Nanobody design against a Pseudomonas DUF1652 protein

An asparagine on a helix of the target, a DUF1652 domain-containing protein from Pseudomonas, offers an amide that can both donate and accept hydrogen bonds. The binder addressing it is a 118-residue nanobody, numbered sequentially rather than by an antibody scheme. All structures and binding outcomes here are computational estimates, and none has been measured.

Target sequence: MFLSALELRNIIESSFLPKRCQCSLTPDLLMSVKVFADGQTDQVDLLATGIDAKSLTSSREINNLIAGLRTDMQQRAEMQPLHPDRQAL

Starting nanobody: QVQLVESGGGLVQAGGSLRLSCVVSGSLFELNAIGWYRQAPGKQRELVAAINLFGDTYYVDSVKGRFTISKDNAKKTVYLQMNSLKPEDTADYFCNLLKNGEGLNLVWGQGTQVTVSS

Modelled complex:
């Protein structure tokens, strides 16, 4: 076996520094990844569910998954324009 | 399966600098985030800084602006540059995987002692 469930979760949860991240796996190896906004808040910057972790059998596949999630999170941040009120000078 | 070797500690006056090194063996380095931890006498071991495979970093507030974590992928080495050292930075310093929760059991090396005199 390449990685245990605990090892995989720890890698995923460390991949969004400095943001908090929670990764969960079901017994059927369906993975969910939740990345929280900066600061002391429960606001979520990314929620990805239904990820098939059975296909994560190599370092390359794990790296590709994480890179895709990071891209998704960055694209969502860029597509959520600055709230006009929050930019008031 | 995981071997991490710390070095670079020593005795330094307040305001001084030290660079710690952590050599990581095995395939651990490719995917895992690495953290520097410290333990002062009578205190619990605490995370100080971390760096992940993408080069993102985390620092505790007490060291921000003074400490810099970095890595050299070719040497499988993680560094902690410590500037503007204070007596309260005195501790044993350890590197390991960044641990995000319960269940993952870390195996610790001998660490490297940093002593900052006033």
């Amino acid at each position: 076996m390449f990685l245990s469930a605990l090892e995989l979760r720890n890698i995923i949860e460390s991949s969004f520094l400095p943001k908090r991240c929670q990764c969960s796996l079901t017994p059927d190896l369906l993975m969910s990844v939740k990345v929280f906004a900066d600061g002391q808040t429960d606001q979520v910057d990314l929620l990805a569910t239904g990820i098939d972790a059975k296909s994560l059998t190599s370092s390359r596949e794990i790296n590709n998954l994480i890179a895709g999630l990071r891209t998704d999170m960055q694209q969502r941040a860029e597509m959520q324009p600055l709230h006009p009120d929050r930019q008031a000078l | 399966q995981v071997q991490l070797v710390e070095s670079g500690g020593g005795l330094v006056q307040a305001g001084g600098s030290l660079r710690l090194s952590c050599v990581v063996s095995g395939s651990l380095f490719e995917l895992n985030a690495i953290g520097w931890y410290r333990q002062a006498p009578g205190k619990q071991r605490e995370l100080v800084a971390a760096i992940n495979l993408f080069g993102d970093t985390y620092y505790v507030d007490s060291v921000k602006g003074r400490f810099t974590i970095s890595k050299d992928n070719a040497k499988k080495t993680v560094y902690l540059q410590m500037n503007s050292l204070k007596p309260e930075d005195t501790a044993d310093y350890f590197c390991n995987l960044l641990k995000n929760g319960e269940g993952l059991n870390l195996v610790w090396g001998q660490g490297t002692q940093v002593t900052v005199s006033s």

That asparagine, target N10, initially hydrogen-bonds with L98 and N100 in the binder's CDR3. In CDR2, N52 bonds to the backbone of target S14, F54 rests on target I66 and R70, and D56 forms a salt bridge with R70. In CDR1, L31 lies against target I11, S59 and I62. Each variant is compared with the template, the best design up to that point.

Combining A50G and N52D in CDR2 with L98M in CDR3 is predicted to weaken binding greatly. G50 loses a marginal contact with target L17, while M98 keeps the leucine's contacts. D52 gives up the S14 backbone bond and L17 for a salt bridge with target R70, which apparently does not compensate.

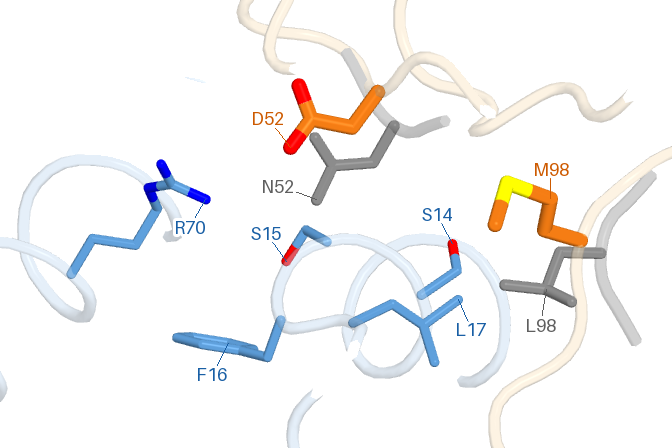
N52D and L98M near target S14, L17 and R70, with old side chains gray, new ones orange and target residues blue. Throughout, dashed lines are the polar contacts of just the one model drawn; the description keeps to bonds found in a majority of the models.

With L31I, F54L and N100D, one in each CDR, predicted binding is much weaker. The original residues supply both hydrophobic packing and hydrogen bonds. The variant cannot be placed reliably, so repulsion between D100 and target E13 is only a possibility.

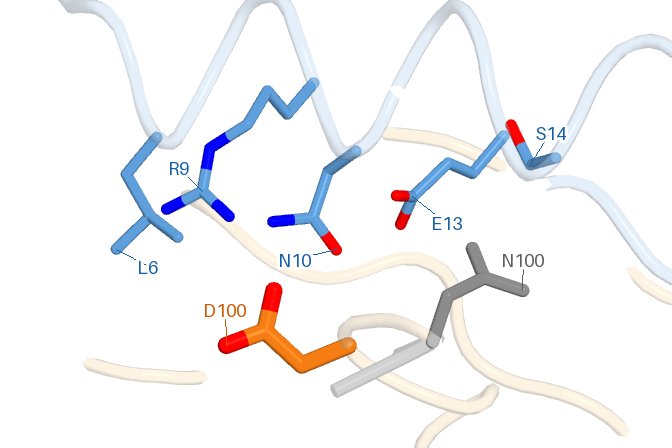
N100D beside target N10, E13 and S14.

A50T with G103L is also predicted to weaken binding sharply. Binder A50 and G103 only graze target L17 and L6, respectively. Larger side chains may crowd the interface or distort CDR3, but there is no dependable model to check.

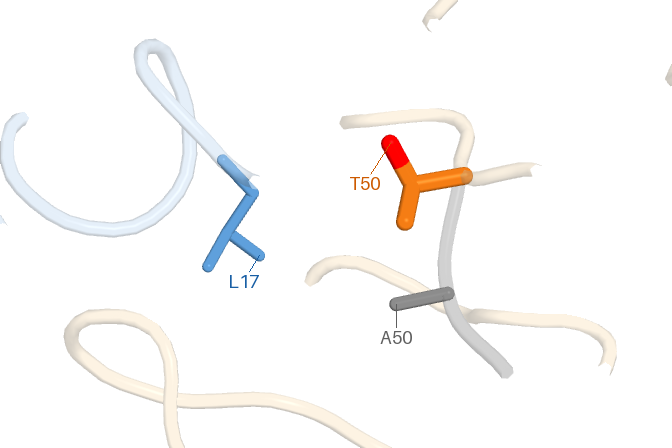
A50T next to target L17.

Y58F, K99G and N100A together are predicted to weaken binding. F58 still meets target L17, and position 99 remains marginal. A100 loses the hydrogen bonds to target N10 and S14 and the packing on E13, making it the likeliest cause.

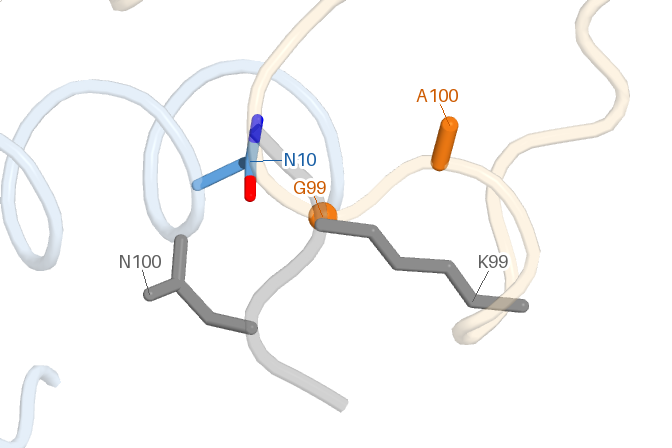
N100A and K99G near target N10, with the old binder overlaid on the new pose.

The pair L28I and G101T is predicted to strengthen binding, and becomes the template. Neither residue at CDR1 position 28 holds a steady contact. In CDR3, T101 packs against target R9 and N10 and hydrogen-bonds to N10 and E13, where glycine made no lasting contact. Its hydroxyl and methyl suit this polar helix face and probably explain the gain, although binder N100 gives up some bonding to N10.

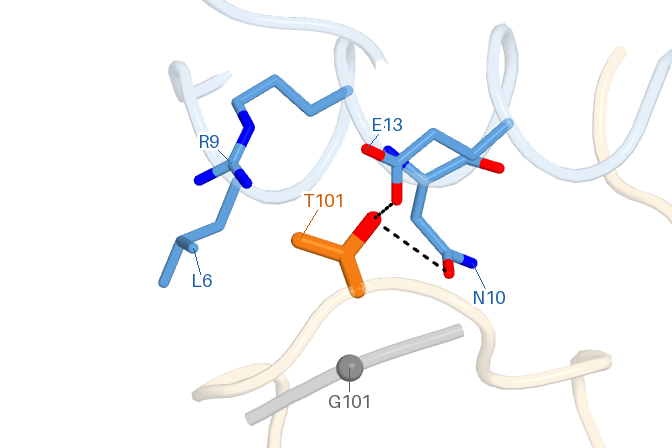
G101T among target R9, N10 and E13.

For L98N with N100Y, the prediction is far weaker binding, with no trustworthy placement. The mutations remove a hydrophobic partner for target L17 and put a bulky ring where asparagine bonded to target S14. Either could be responsible.

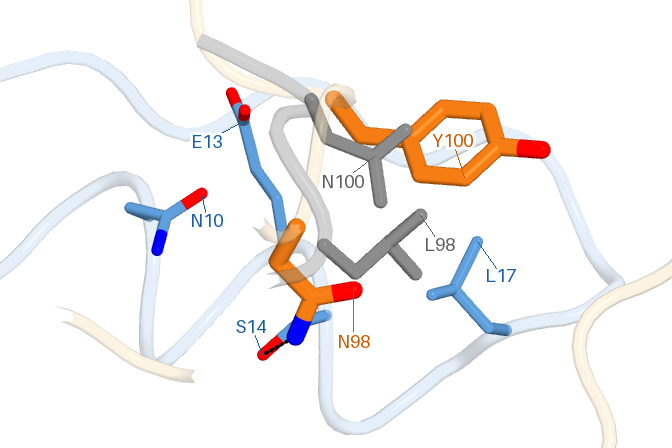
N100Y and L98N near target N10, E13, S14 and L17.

F54S plus L104P is predicted to weaken binding severely. Binder F54 had covered target I66, A67 and R70, and L104 had covered target L6 and N10. Serine offers little hydrophobic surface and proline constrains the backbone, though the model is too uncertain to show which matters.

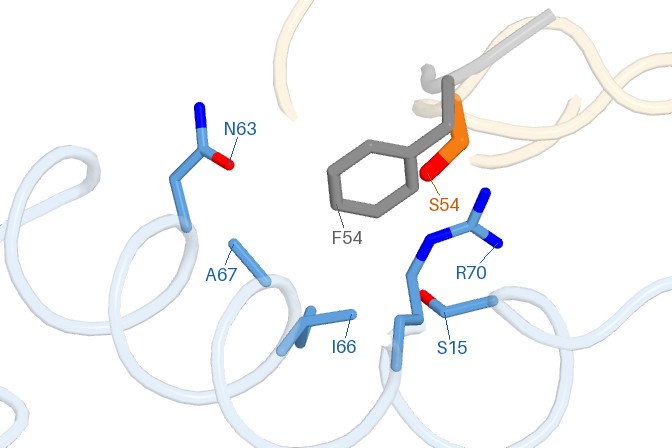
F54S near target I66, A67 and R70, with the variant overlaid on the earlier design's pose.

Predicted binding drops steeply with N32D and L104F. F104 keeps target L6 and N10 and adds E7, while D32 mostly withdraws from target I11. An acid near target E7 may be unfavorable, but the larger ring could also be at fault.

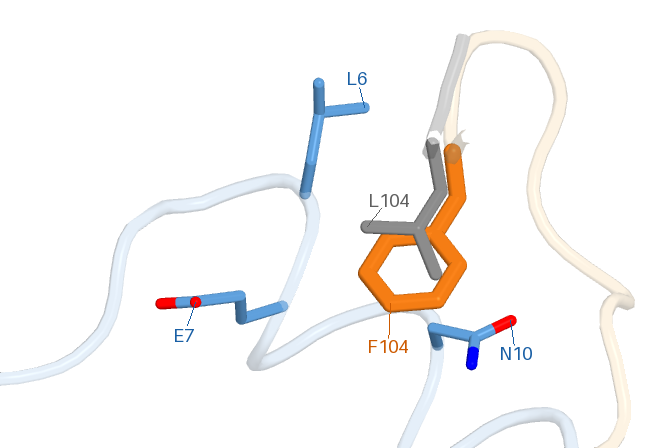
L104F against target L6, E7 and N10.

The single mutation Y58N is predicted to weaken binding greatly. Both residues only skim target L17 and P18, yet binder N52 loses its S14 backbone bond and L17 contact, and N32 leaves target I11. The ring may therefore support the arrangement of neighboring residues.

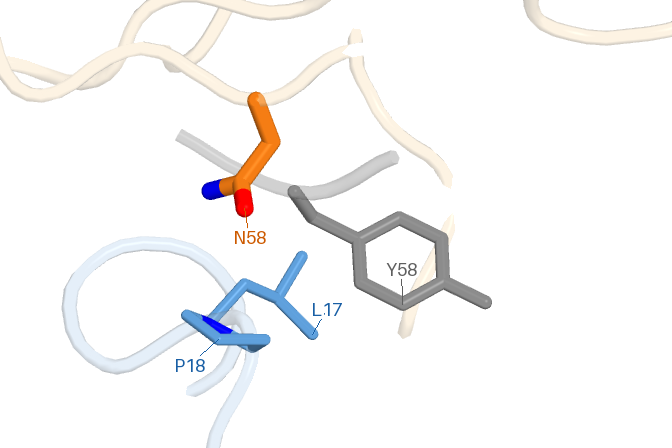
Y58N beside target L17 and P18.

L98V alone brings a large predicted weakening. The backbone bond to target N10 survives, but the shorter valine no longer reaches L17, and binder D56 loses L17 too. Covering this target leucine appears to matter.

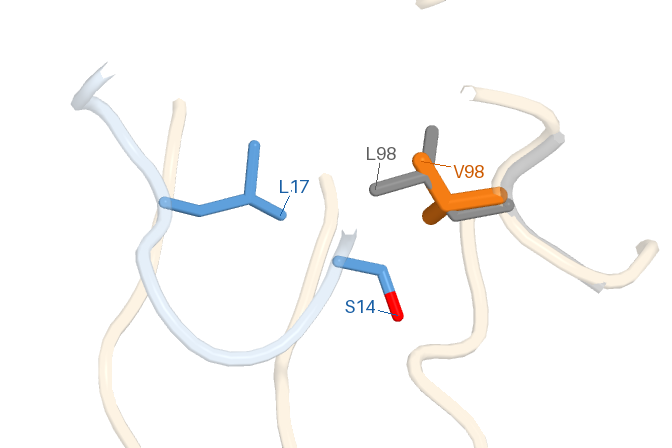
L98V near target S14 and L17.

L53G in CDR2 is predicted to strengthen binding and is carried forward. The leucine had only brushed target S15 and N63, and glycine makes no steady contact. Binder N52 and F54 now pack on S15, and L31 on N63, suggesting that removing the side chain lets the loops settle closer.

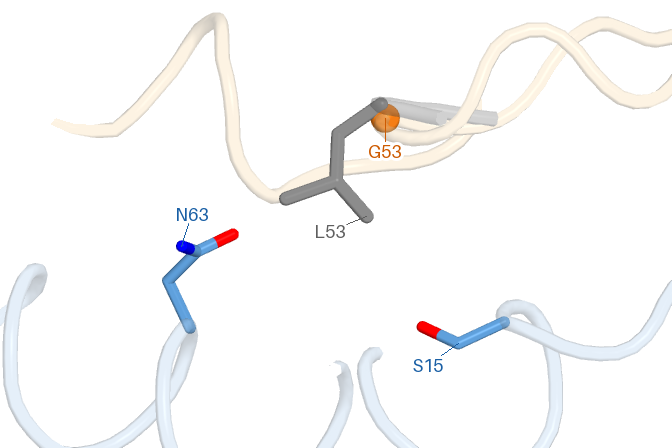
L53G near target S15 and N63.

Together, I28L, N32R and N100I are predicted to strengthen binding, giving the next template. The restored L28 adds target M1 and S59 to the isoleucine's L3 contact. R32 trades packing on target I11 for a salt bridge with E7. I100 keeps the backbone bond to target N10 and its E13 contact, and packs on S14 instead of bonding to it. The mutations' separate shares are unknown.

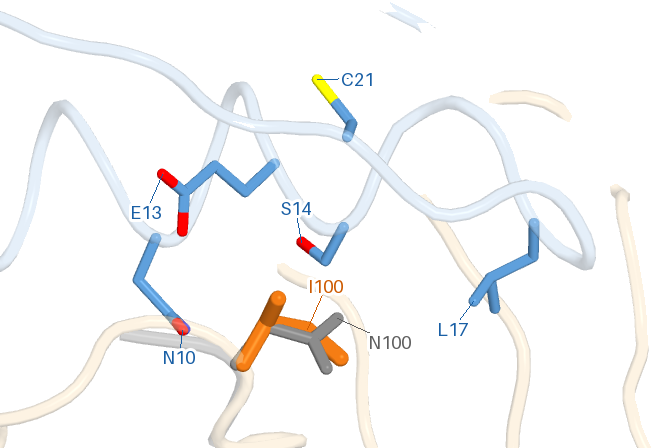
N100I beside target N10, E13 and S14.

R32L with F54V is predicted to weaken binding substantially. L32 exchanges the E7 salt bridge for target I11. V54 retains target R70 but loses S15, I66 and A67, and binder N52 and D56 come off target L17. Valine seems too small to replace the ring.

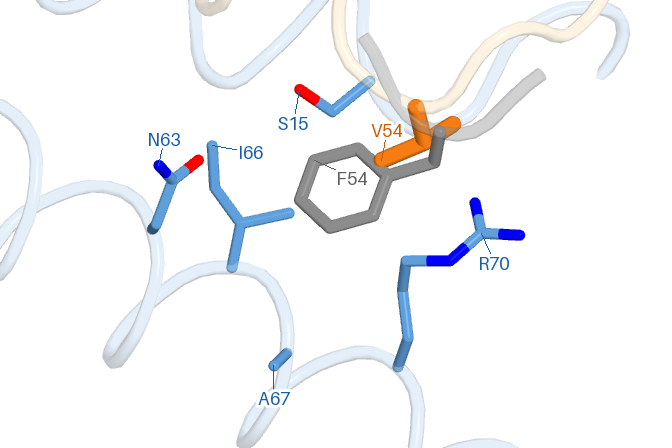
F54V near target S15, I66, A67 and R70.

Much weaker binding is predicted for R32N with T101S, and the nanobody shifts on the target. N32 swaps the salt bridge for hydrogen bonds to the target's E7 backbone and N10, plus packing on I11. S101 bonds to target R9 and E13 but loses N10, hinting that threonine's methyl helps seat the loop.

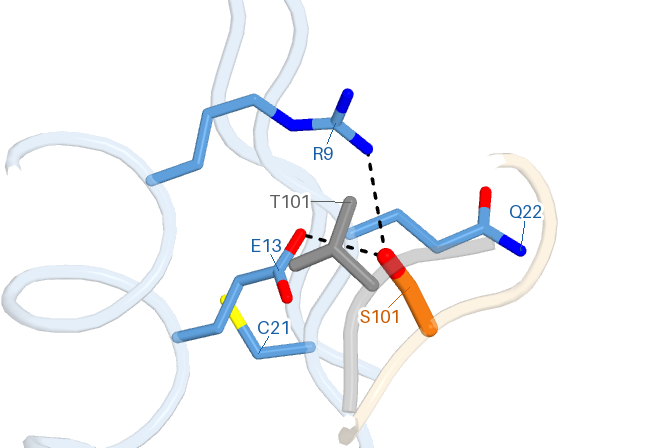
T101S near target R9 and E13, with the old binder overlaid on the new pose.

The combination F54L, D56E and I100F is predicted to weaken binding markedly. L54 keeps only target R70, and E56 preserves the salt bridge but leaves target L17. F100 gains L17, while binder N52 loses S14, S15 and L17. The loosened CDR2 plausibly outweighs the added contact.

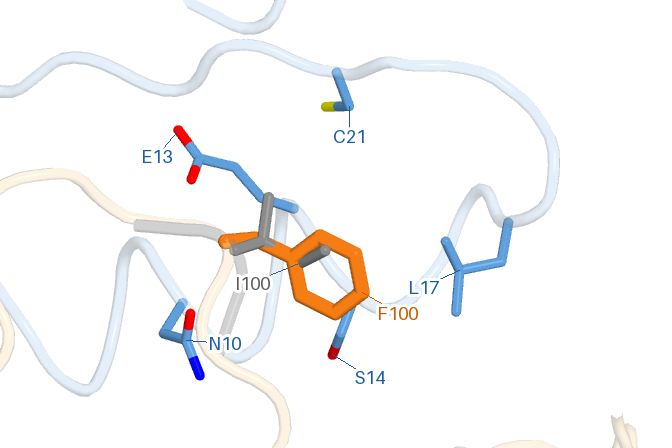
I100F near target N10, E13, S14 and L17.

A33R and L104M cause a large predicted loss of binding strength. In CDR1, alanine barely met target S14, whereas R33 extends to L17, and M104 loses target E7. Binder N52 again loses S14, S15 and L17, perhaps displaced by the long arginine.

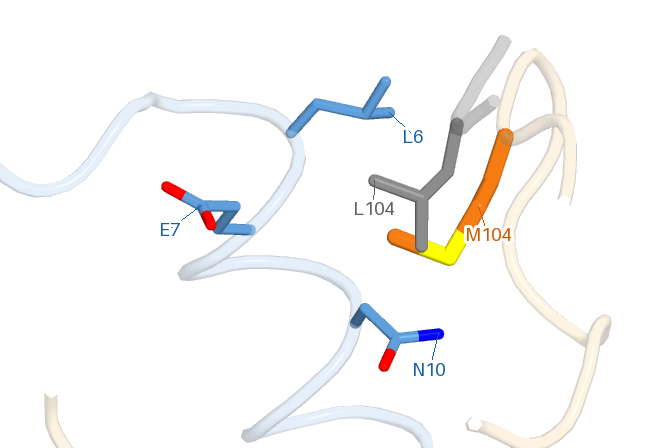
L104M beside target L6, E7 and N10.

R32Y leaves predicted binding essentially unchanged, so the template stays. The salt bridge with target E7 disappears, but binder Y32 and L31 pack on target I11, and L28 gains target F2. Packing can apparently substitute for the charge pair, which casts suspicion on the accompanying mutations in the R32L and R32N variants.

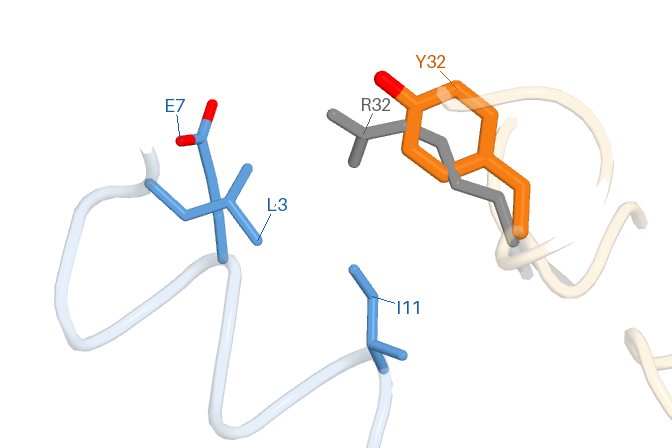
R32Y near target L3, E7 and I11.

The best design carries N32R, L53G, N100I and G101T. It has a confidently modelled interface and is predicted to bind far more strongly than the starting nanobody.

Final nanobody: QVQLVESGGGLVQAGGSLRLSCVVSGSLFELRAIGWYRQAPGKQRELVAAINGFGDTYYVDSVKGRFTISKDNAKKTVYLQMNSLKPEDTADYFCNLLKITEGLNLVWGQGTQVTVSS

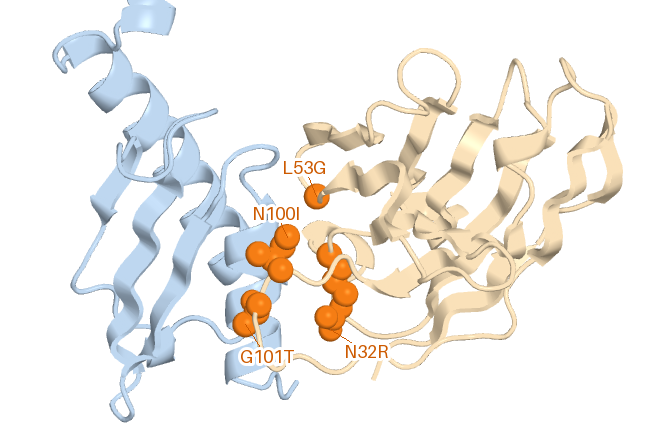
The final complex, with the target pale blue, the binder pale orange and side chains that differ from the start as orange spheres.

For this target, the predictions favor a CDR3 that hydrogen-bonds to N10 through the backbone at 98, 100 and 101. Threonine at 101 also engages target R9 and E13, isoleucine suits 100, and leucines at 98 and 104 cover target L17 and L6. In CDR2, they favor N52 against the target's S14 backbone, glycine at 53, phenylalanine at 54 over target I66 and A67, D56 paired with target R70, and tyrosine at 58. In CDR1, leucines at 28 and 31 pack around target S59, and position 32 accepts either arginine facing target E7 or tyrosine on I11.

The clearest things to avoid are valine at 98 and asparagine at 58, each predicted to be very costly alone. Smaller residues at 54, aromatics at 100, acids at 32, 52 or 100, and replacements at 33, 50 or 104 also fare poorly, though only in combination with other mutations.